Nanobody variants against a DUF2622 domain-containing protein

The target was a DUF2622 domain-containing protein.

Target sequence: MSKYIVRVELRDSESADYNELHEKMNAFGFYRFAKFTGSDDFYNLPDAEYMFYGTKATETVSYVGHLAKNVAEKIRKNPKVVVTEVKDLFQLGLDKF

Starting nanobody sequence: QVQLVESGGGLVQPGGSLRLSCAASGFTFSELNMNWVRQPPGKGLEWVSGIHPDGDHTTYADSVEGRFTIIRDNDKKMVYLQMTSLKTEDTAVYYCARYSFSSSLNGMSHEGQGTQVTVSS

Modelled complex:
Amino acid sequence: MSKYIVRVELRDSESADYNELHEKMNAFGFYRFAKFTGSDDFYNLPDAEYMFYGTKATETVSYVGHLAKNVAEKIRKNPKVVVTEVKDLFQLGLDKF
Amino acid sequence: QVQLVESGGGLVQPGGSLRLSCAASGFTFSELNMNWVRQPPGKGLEWVSGIHPDGDHTTYADSVEGRFTIIRDNDKKMVYLQMTSLKTEDTAVYYCARYSFSSSLNGMSHEGQGTQVTVSS
């Protein structure tokens, strides 16, 4: 199972757009929380960051990025998207799930 | 009104199996990613599994992958968790959950009473 941290930034957005973004992203399996090294607890991710779990060989970095972009484009054109495949996650100061 | 009603929990020995059920009402169930979360004794909530609206994309926490299967029935508005090879570490109250704007779960909401699963020899 591959783990991806995905960051999405909308262009020309208002705060309500991010509420809609989070809802639509969740429908496609982009979660606003993750488990970090050194704890059994889940933590809430910072603004506009998501965890995606790749369970199929086709769910590569580029696949995940295109999926996230397609979802975000339902709200605003030309969103900024970055996808990082992660081996390890560390946090300070995040709120528990 | 949104309602999520979990059932199917119980006492089982290690290596045993259980099937949890969640009956949903009061929202557009077929359009939402549905999830199972659990709360072990003395611990916070843990995400267990999620399933896309179409039922084809399923995800699992590392601790349950290969042992648990999430299934949905959109016509009946039901979510299931088939659990096998149960371990003492799986002891928890299990809840089904959907996305909401609640800040306590960063959008993940559980509204039911949950169902207790106890794995003990």

All structures and changes in binding described here came from computation, not from experiment.

The first variant carried the binder substitution Y99L, and its predicted binding was greatly reduced. Tyr99 had rested against His22, Glu23 and Asn26 on a helix of the target. With leucine, the complex could not be modelled reliably, so there were no new contacts to inspect. A purely hydrophobic side chain may have been a poor match for this polar patch. The starting design remained the running best.

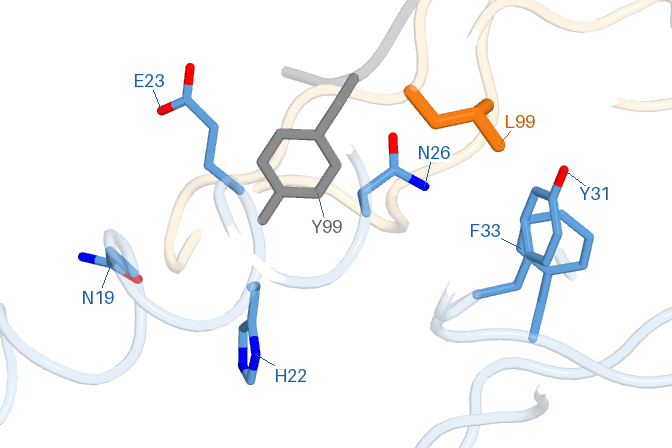
Y99L near target His22, Glu23 and Asn26, with the old side chain in gray, the new one in orange and target residues in blue. These views use one predicted model apiece and draw its polar contacts as dashes; some don't hold up in repeat predictions, and the text doesn't count them.

With H52T, the modelled interaction got stronger. The binder's His52 had lain against target Phe28 and Gly29 and hydrogen-bonded to their backbone, whereas threonine kept only the Phe28 contact. Nearby, binder Pro53 reached target Ala27, binder Asp56 formed a salt bridge with target Lys56, and binder His57 met target Phe52, although some other contacts with target Ala27 and Tyr31 disappeared. The smaller side chain probably let the surrounding loop settle against the target. This variant became the running best.

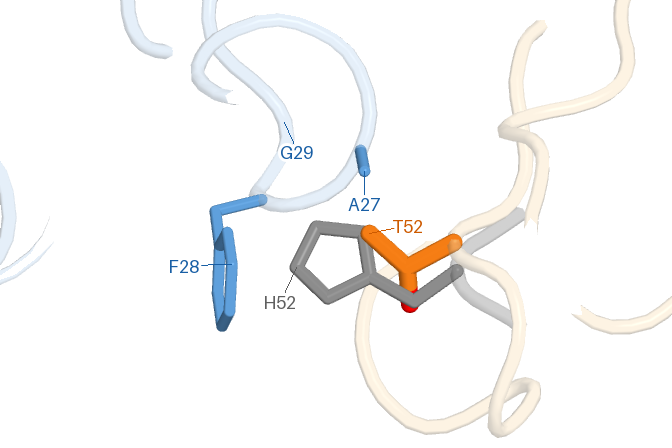
H52T beside target Ala27, Phe28 and Gly29.

Next, N33G reduced predicted binding. Asn33 of the binder had hydrogen-bonded to the backbone of target Asn26 and to target Tyr31, while glycine only grazed the target's Asn26 and Ala27. Losing the amide, particularly its bond to the backbone, was the likely cost in this setting, and the substitution was set aside.

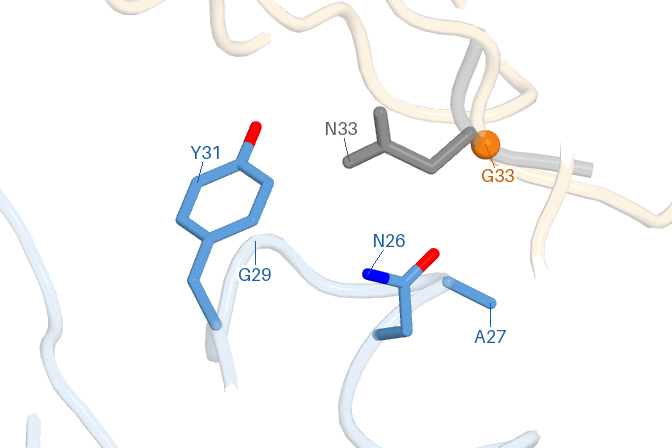
N33G with target Asn26, Ala27 and Tyr31.

P53M left predicted binding essentially unchanged. Proline had touched target Ala27; methionine, which has the backbone NH that proline lacks, made a main-chain hydrogen bond with that residue and leaned on target Phe28. Binder Leu32 also reached target Glu23, but contacts with the target's Tyr31, Phe42 and Phe97 were lost elsewhere. Gains and losses may have cancelled, and the running best kept its proline.

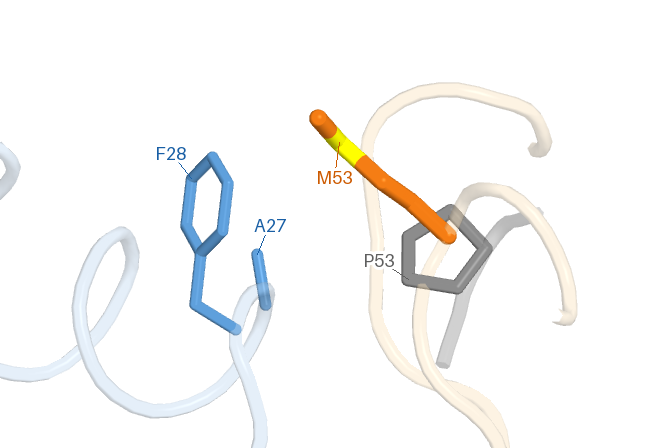
P53M next to target Ala27 and Phe28.

The modelled interaction was also about as strong after Y99N. Asparagine gave up the ring's contacts with target His22 and Glu23 but stayed against target Asn26 and hydrogen-bonded to it, while binder Phe101 picked up target Asn26 and Arg32. Set beside the leucine result, this suggested that a polar group, which tyrosine and asparagine share, mattered more here than bulk. Tyr99 stayed in the binder.

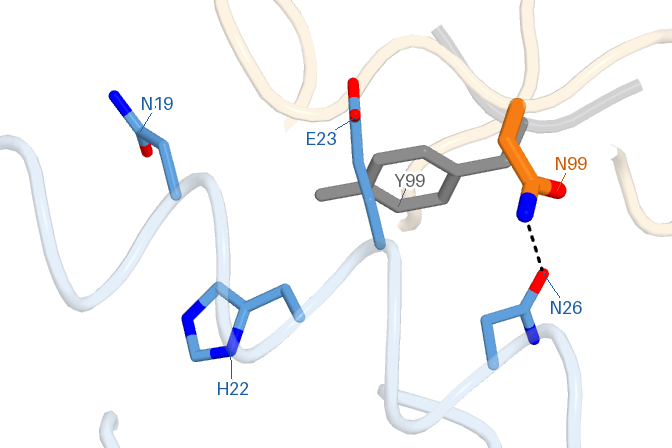
Y99N facing target Asn19, His22, Glu23 and Asn26.

L105H improved predicted binding and was carried forward. Leucine had made no lasting contact with the target, and histidine only brushed target Asn44, though the neighbouring binder residue Asn106 gained a contact with target Phe97. These small changes did not fully explain the gain. A more polar residue may have suited the edge of the interface or altered how the loop lay.

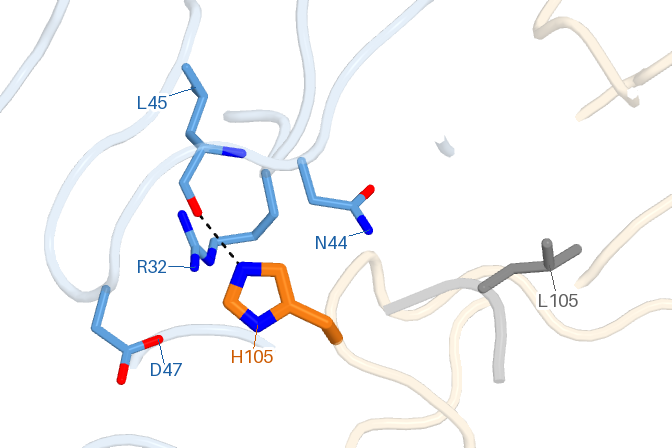
L105H near target Arg32, Asn44 and Asp47, with the old binder laid onto the new pose.

G50D made the modelled interaction far weaker. The binder's Gly50 had been just within reach of target Tyr31, and the aspartate variant gave no trustworthy arrangement of the two proteins. There was probably little room for a side chain here, especially a charged one that is costly to bury. Glycine was retained.

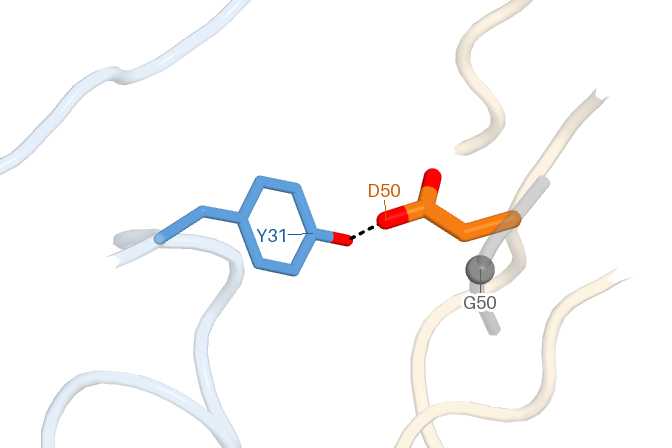
G50D and target Tyr31.

Predicted binding was reduced by F101G. The phenyl ring had lain across target Asn19 and Glu23, whereas glycine held no stable contact, and binder Leu45 and Met108 both came away from target Phe97. Those more distant losses suggested that glycine loosened the binder's long loop as well as removing a contact surface. The running best did not change.

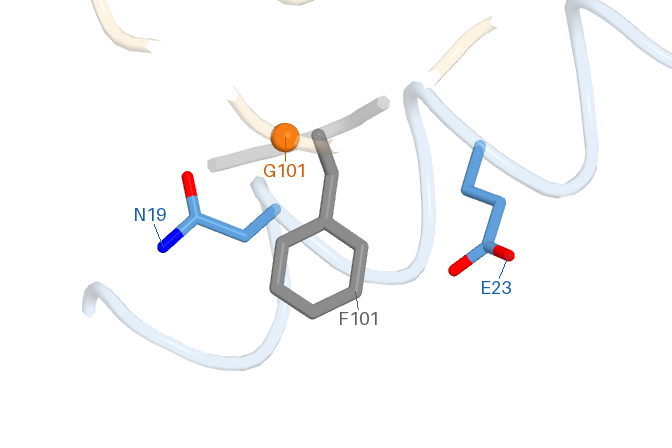
F101G beside target Asn19 and Glu23.

Pairing H57F with F101G reduced predicted binding sharply. Binder His57 had sat against target Phe52 and hydrogen-bonded to the backbone of target Tyr53, a bond that a phenyl side chain cannot make. Binder Phe101 had again covered target Asn19 and Glu23. No dependable complex emerged, and the pair was dropped. Because the loss exceeded that from F101G alone, replacing the histidine probably added to the damage.

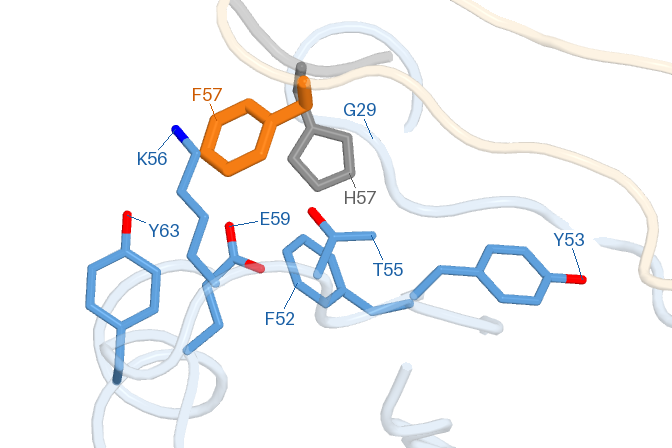
H57F among target Phe52, Tyr53, Thr55 and Glu59.

When H57S was combined with N106F, the modelled interaction got much weaker, and the binder could not be placed with confidence. Binder Asn106 had nestled among target Phe33, Asn44 and Phe97, with a hydrogen bond to Asn44. Phenylalanine may have crowded that site, or serine may have been too short to replace the histidine at target Phe52 and Tyr53. The effects could not be separated, and neither substitution was kept.

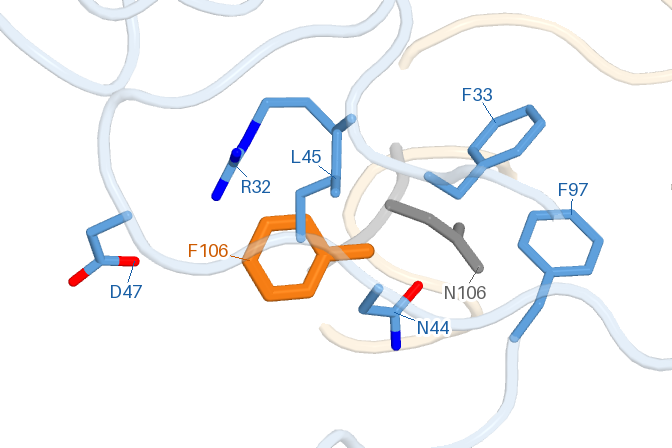
N106F with target Phe33, Asn44 and Phe97.

N106I on its own made little difference to predicted binding. Isoleucine abandoned the asparagine's contacts with target Phe33, Asn44 and Phe97 and merely skimmed target Asn19. That so much could go at no clear cost implied that the asparagine side chain contributed little overall, or that the loop could compensate by moving. The variant was not adopted.

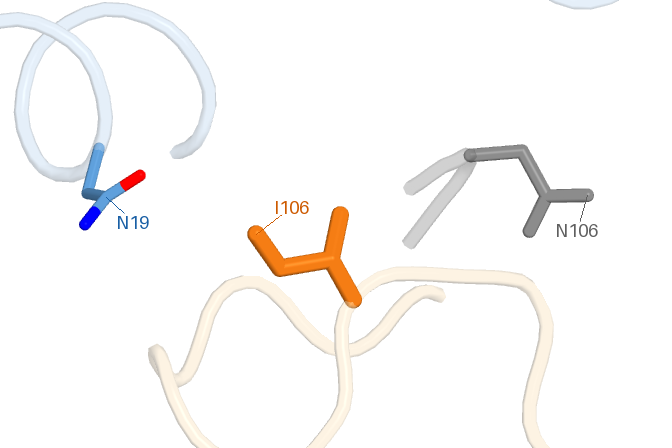
N106I near target Asn19, with the old binder superimposed on the new pose.

N33G was then tried on the running best that included L105H, and predicted binding was greatly reduced. Once more the hydrogen bond to the backbone of target Asn26 vanished, leaving only faint contact with target Asn26 and Ala27. Binder His105 took over target Phe97 from binder Asn106, which engaged target Arg32, but this apparently did not compensate. The running best kept Asn33.

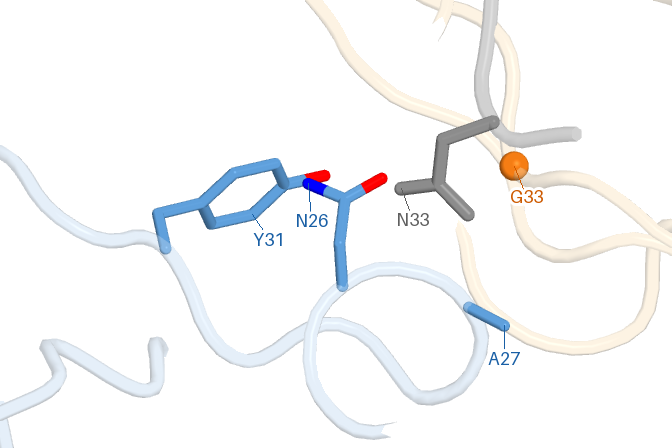
N33G alongside target Asn26, Ala27 and Tyr31.

With F101T, the modelled interaction held about steady. Threonine scarcely reached target Asn19 and lost target Glu23, while binder His105 and Asn106 rearranged as in the preceding variant. The aromatic ring therefore seemed dispensable, and the earlier glycine result more likely reflected added flexibility or the lack of any side chain. Phe101 remained in the binder.

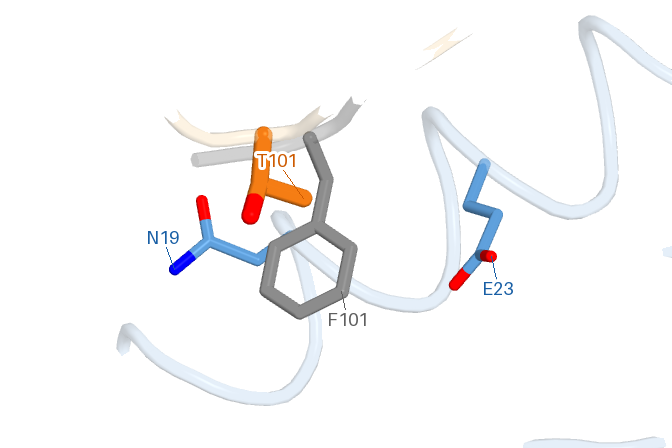
F101T next to target Asn19 and Glu23.

Together, N33P and T58K left the modelled interaction far weaker. Proline pressed against target Asn26 and Ala27 without the asparagine's hydrogen bond, and lysine, like the threonine before it, hardly met target Thr55. The binder shifted on the target, and its Asn106 lost target Phe97. The missing hydrogen bond was a plausible cause, but neither substitution was tested alone. Both were discarded.

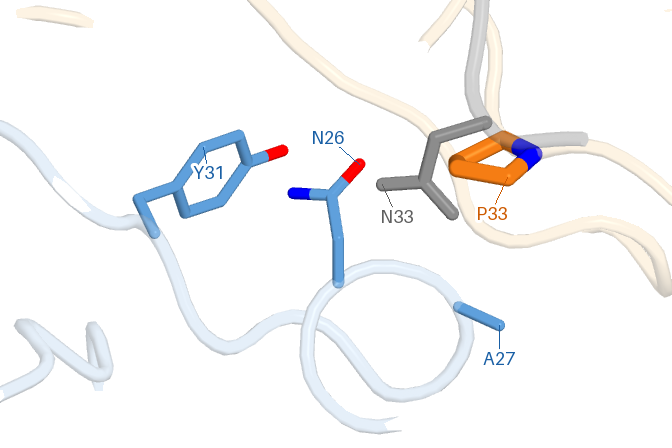
N33P beside target Asn26, Ala27 and Tyr31.

The variant with P53L and N106G greatly improved predicted binding and became the running best. Leucine formed a main-chain hydrogen bond with target Ala27 and lay against target Phe28. Glycine gave up the asparagine's packing, but the backbones of binder Gly106 and Ser104 both hydrogen-bonded to target Asn44. Binder Leu32 gained target Glu23, while some contacts with target Phe42 and Tyr53 went, as did a salt bridge to target Lys3. Leucine plausibly suited the hydrophobic patch, and glycine may have let its loop approach closely, though neither could be credited separately.

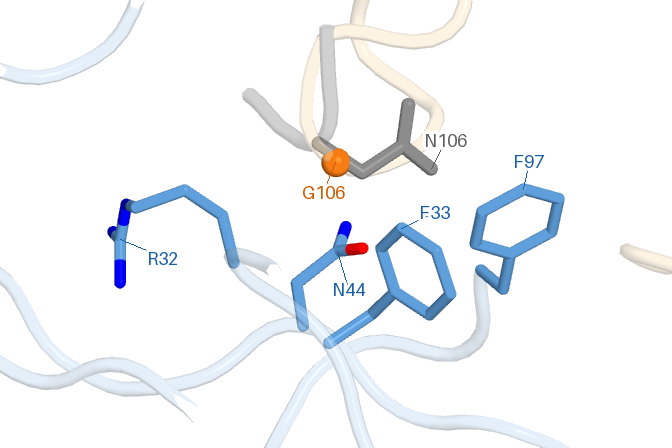
N106G among target Arg32, Phe33, Asn44 and Phe97.

After S104R, predicted binding was much the same. Serine and arginine both hydrogen-bonded to target Asn44 through their backbone, which probably explained why such a large change in size and charge mattered so little. The running best kept serine.

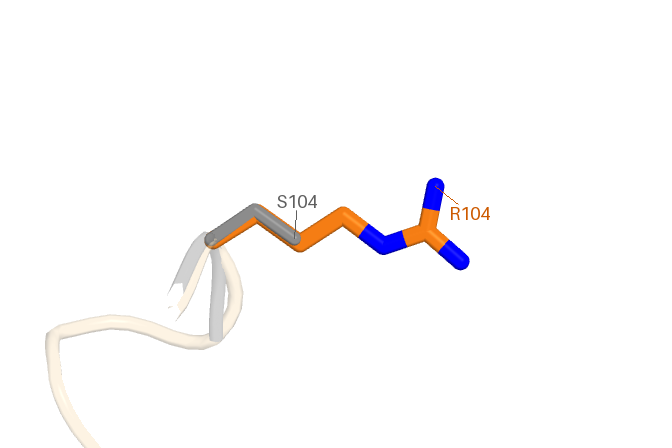
S104R, with no target residue close enough to be drawn.

N33G was tested again, now alongside P53L and N106G, and the modelled interaction got stronger. In this background binder Asn33 still hydrogen-bonded to target Tyr31 but no longer to the backbone of target Asn26. Glycine again made only glancing contact, yet binder Thr52 and Leu53 closed onto target Ala27, and binder Thr59 onto target Tyr31. With its bond to the backbone already gone, the asparagine may have been more obstacle than anchor. The substitution was carried forward.

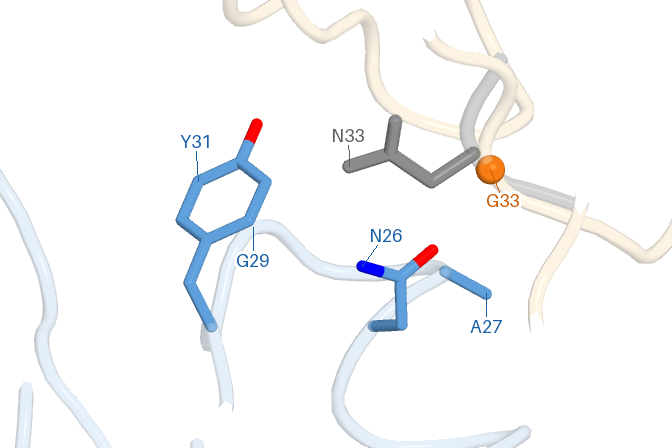
N33G near target Asn26, Ala27, Gly29 and Tyr31.

Combining T52I with H57F reduced predicted binding by a large margin. Isoleucine touched target Ala27 and Phe28 just as threonine had. Phenylalanine lay against target Tyr53 and Thr55, giving up the histidine's contact with target Phe52 and its hydrogen bonds to the target's Tyr53 backbone and Glu59. Those lost bonds were the likelier explanation, although crowding by isoleucine could not be excluded. Neither substitution was retained.

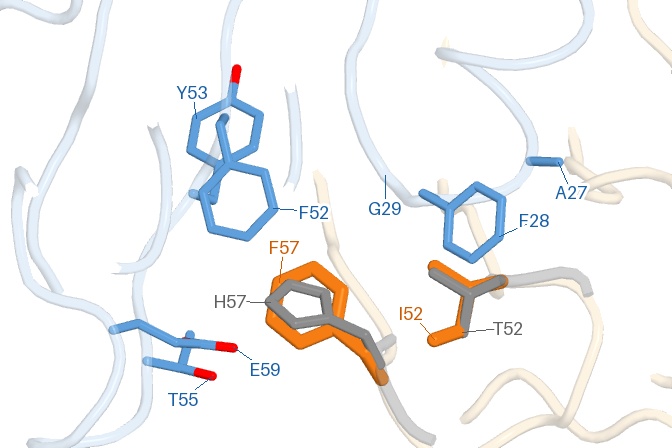
T52I and H57F with target Ala27, Phe28, Phe52, Tyr53 and Glu59.

The best design overall carried N33G, H52T, P53L, L105H and N106G. Its predicted binding was greatly improved over the start, and its interface was modelled with confidence.

Final sequence: QVQLVESGGGLVQPGGSLRLSCAASGFTFSELGMNWVRQPPGKGLEWVSGITLDGDHTTYADSVEGRFTIIRDNDKKMVYLQMTSLKTEDTAVYYCARYSFSSSHGGMSHEGQGTQVTVSS

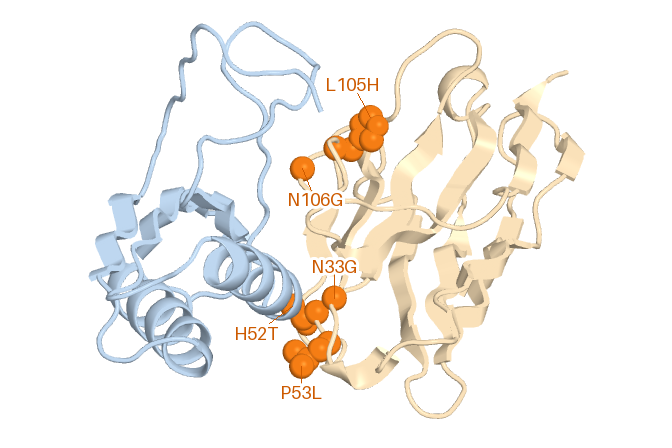
The whole final complex, with the target in pale blue, the binder in pale orange and the side chains that differ from the start as orange spheres.

Taken together, the predictions favored a close fit around target Ala27 and Phe28, supplied by a compact threonine at binder position 52 and a leucine with a free backbone NH at 53. Binder His57 and Asp56 provided polar partners for the target's Tyr53 backbone, Glu59 and Lys56. Facing the target's His22, Glu23 and Asn26, binder position 99 accepted tyrosine or asparagine, both able to hydrogen-bond, while position 101 accepted phenylalanine or threonine. The target's aromatic Tyr31, Phe33, Phe42 and Phe97 were covered by binder Trp47, helped by Leu45, Thr59, His105 and Met108. Target Asn44 was held by the binder's backbone at positions 104 and 106, with glycine at the latter.

The predictions disfavored aspartate at binder position 50, leucine at 99 and glycine at 101. Every variant that replaced binder His57 also fared much worse, though each carried a second substitution. Binder position 33 depended on its surroundings: asparagine was favored while it bonded to the backbone of target Asn26, and glycine only once that bond had gone.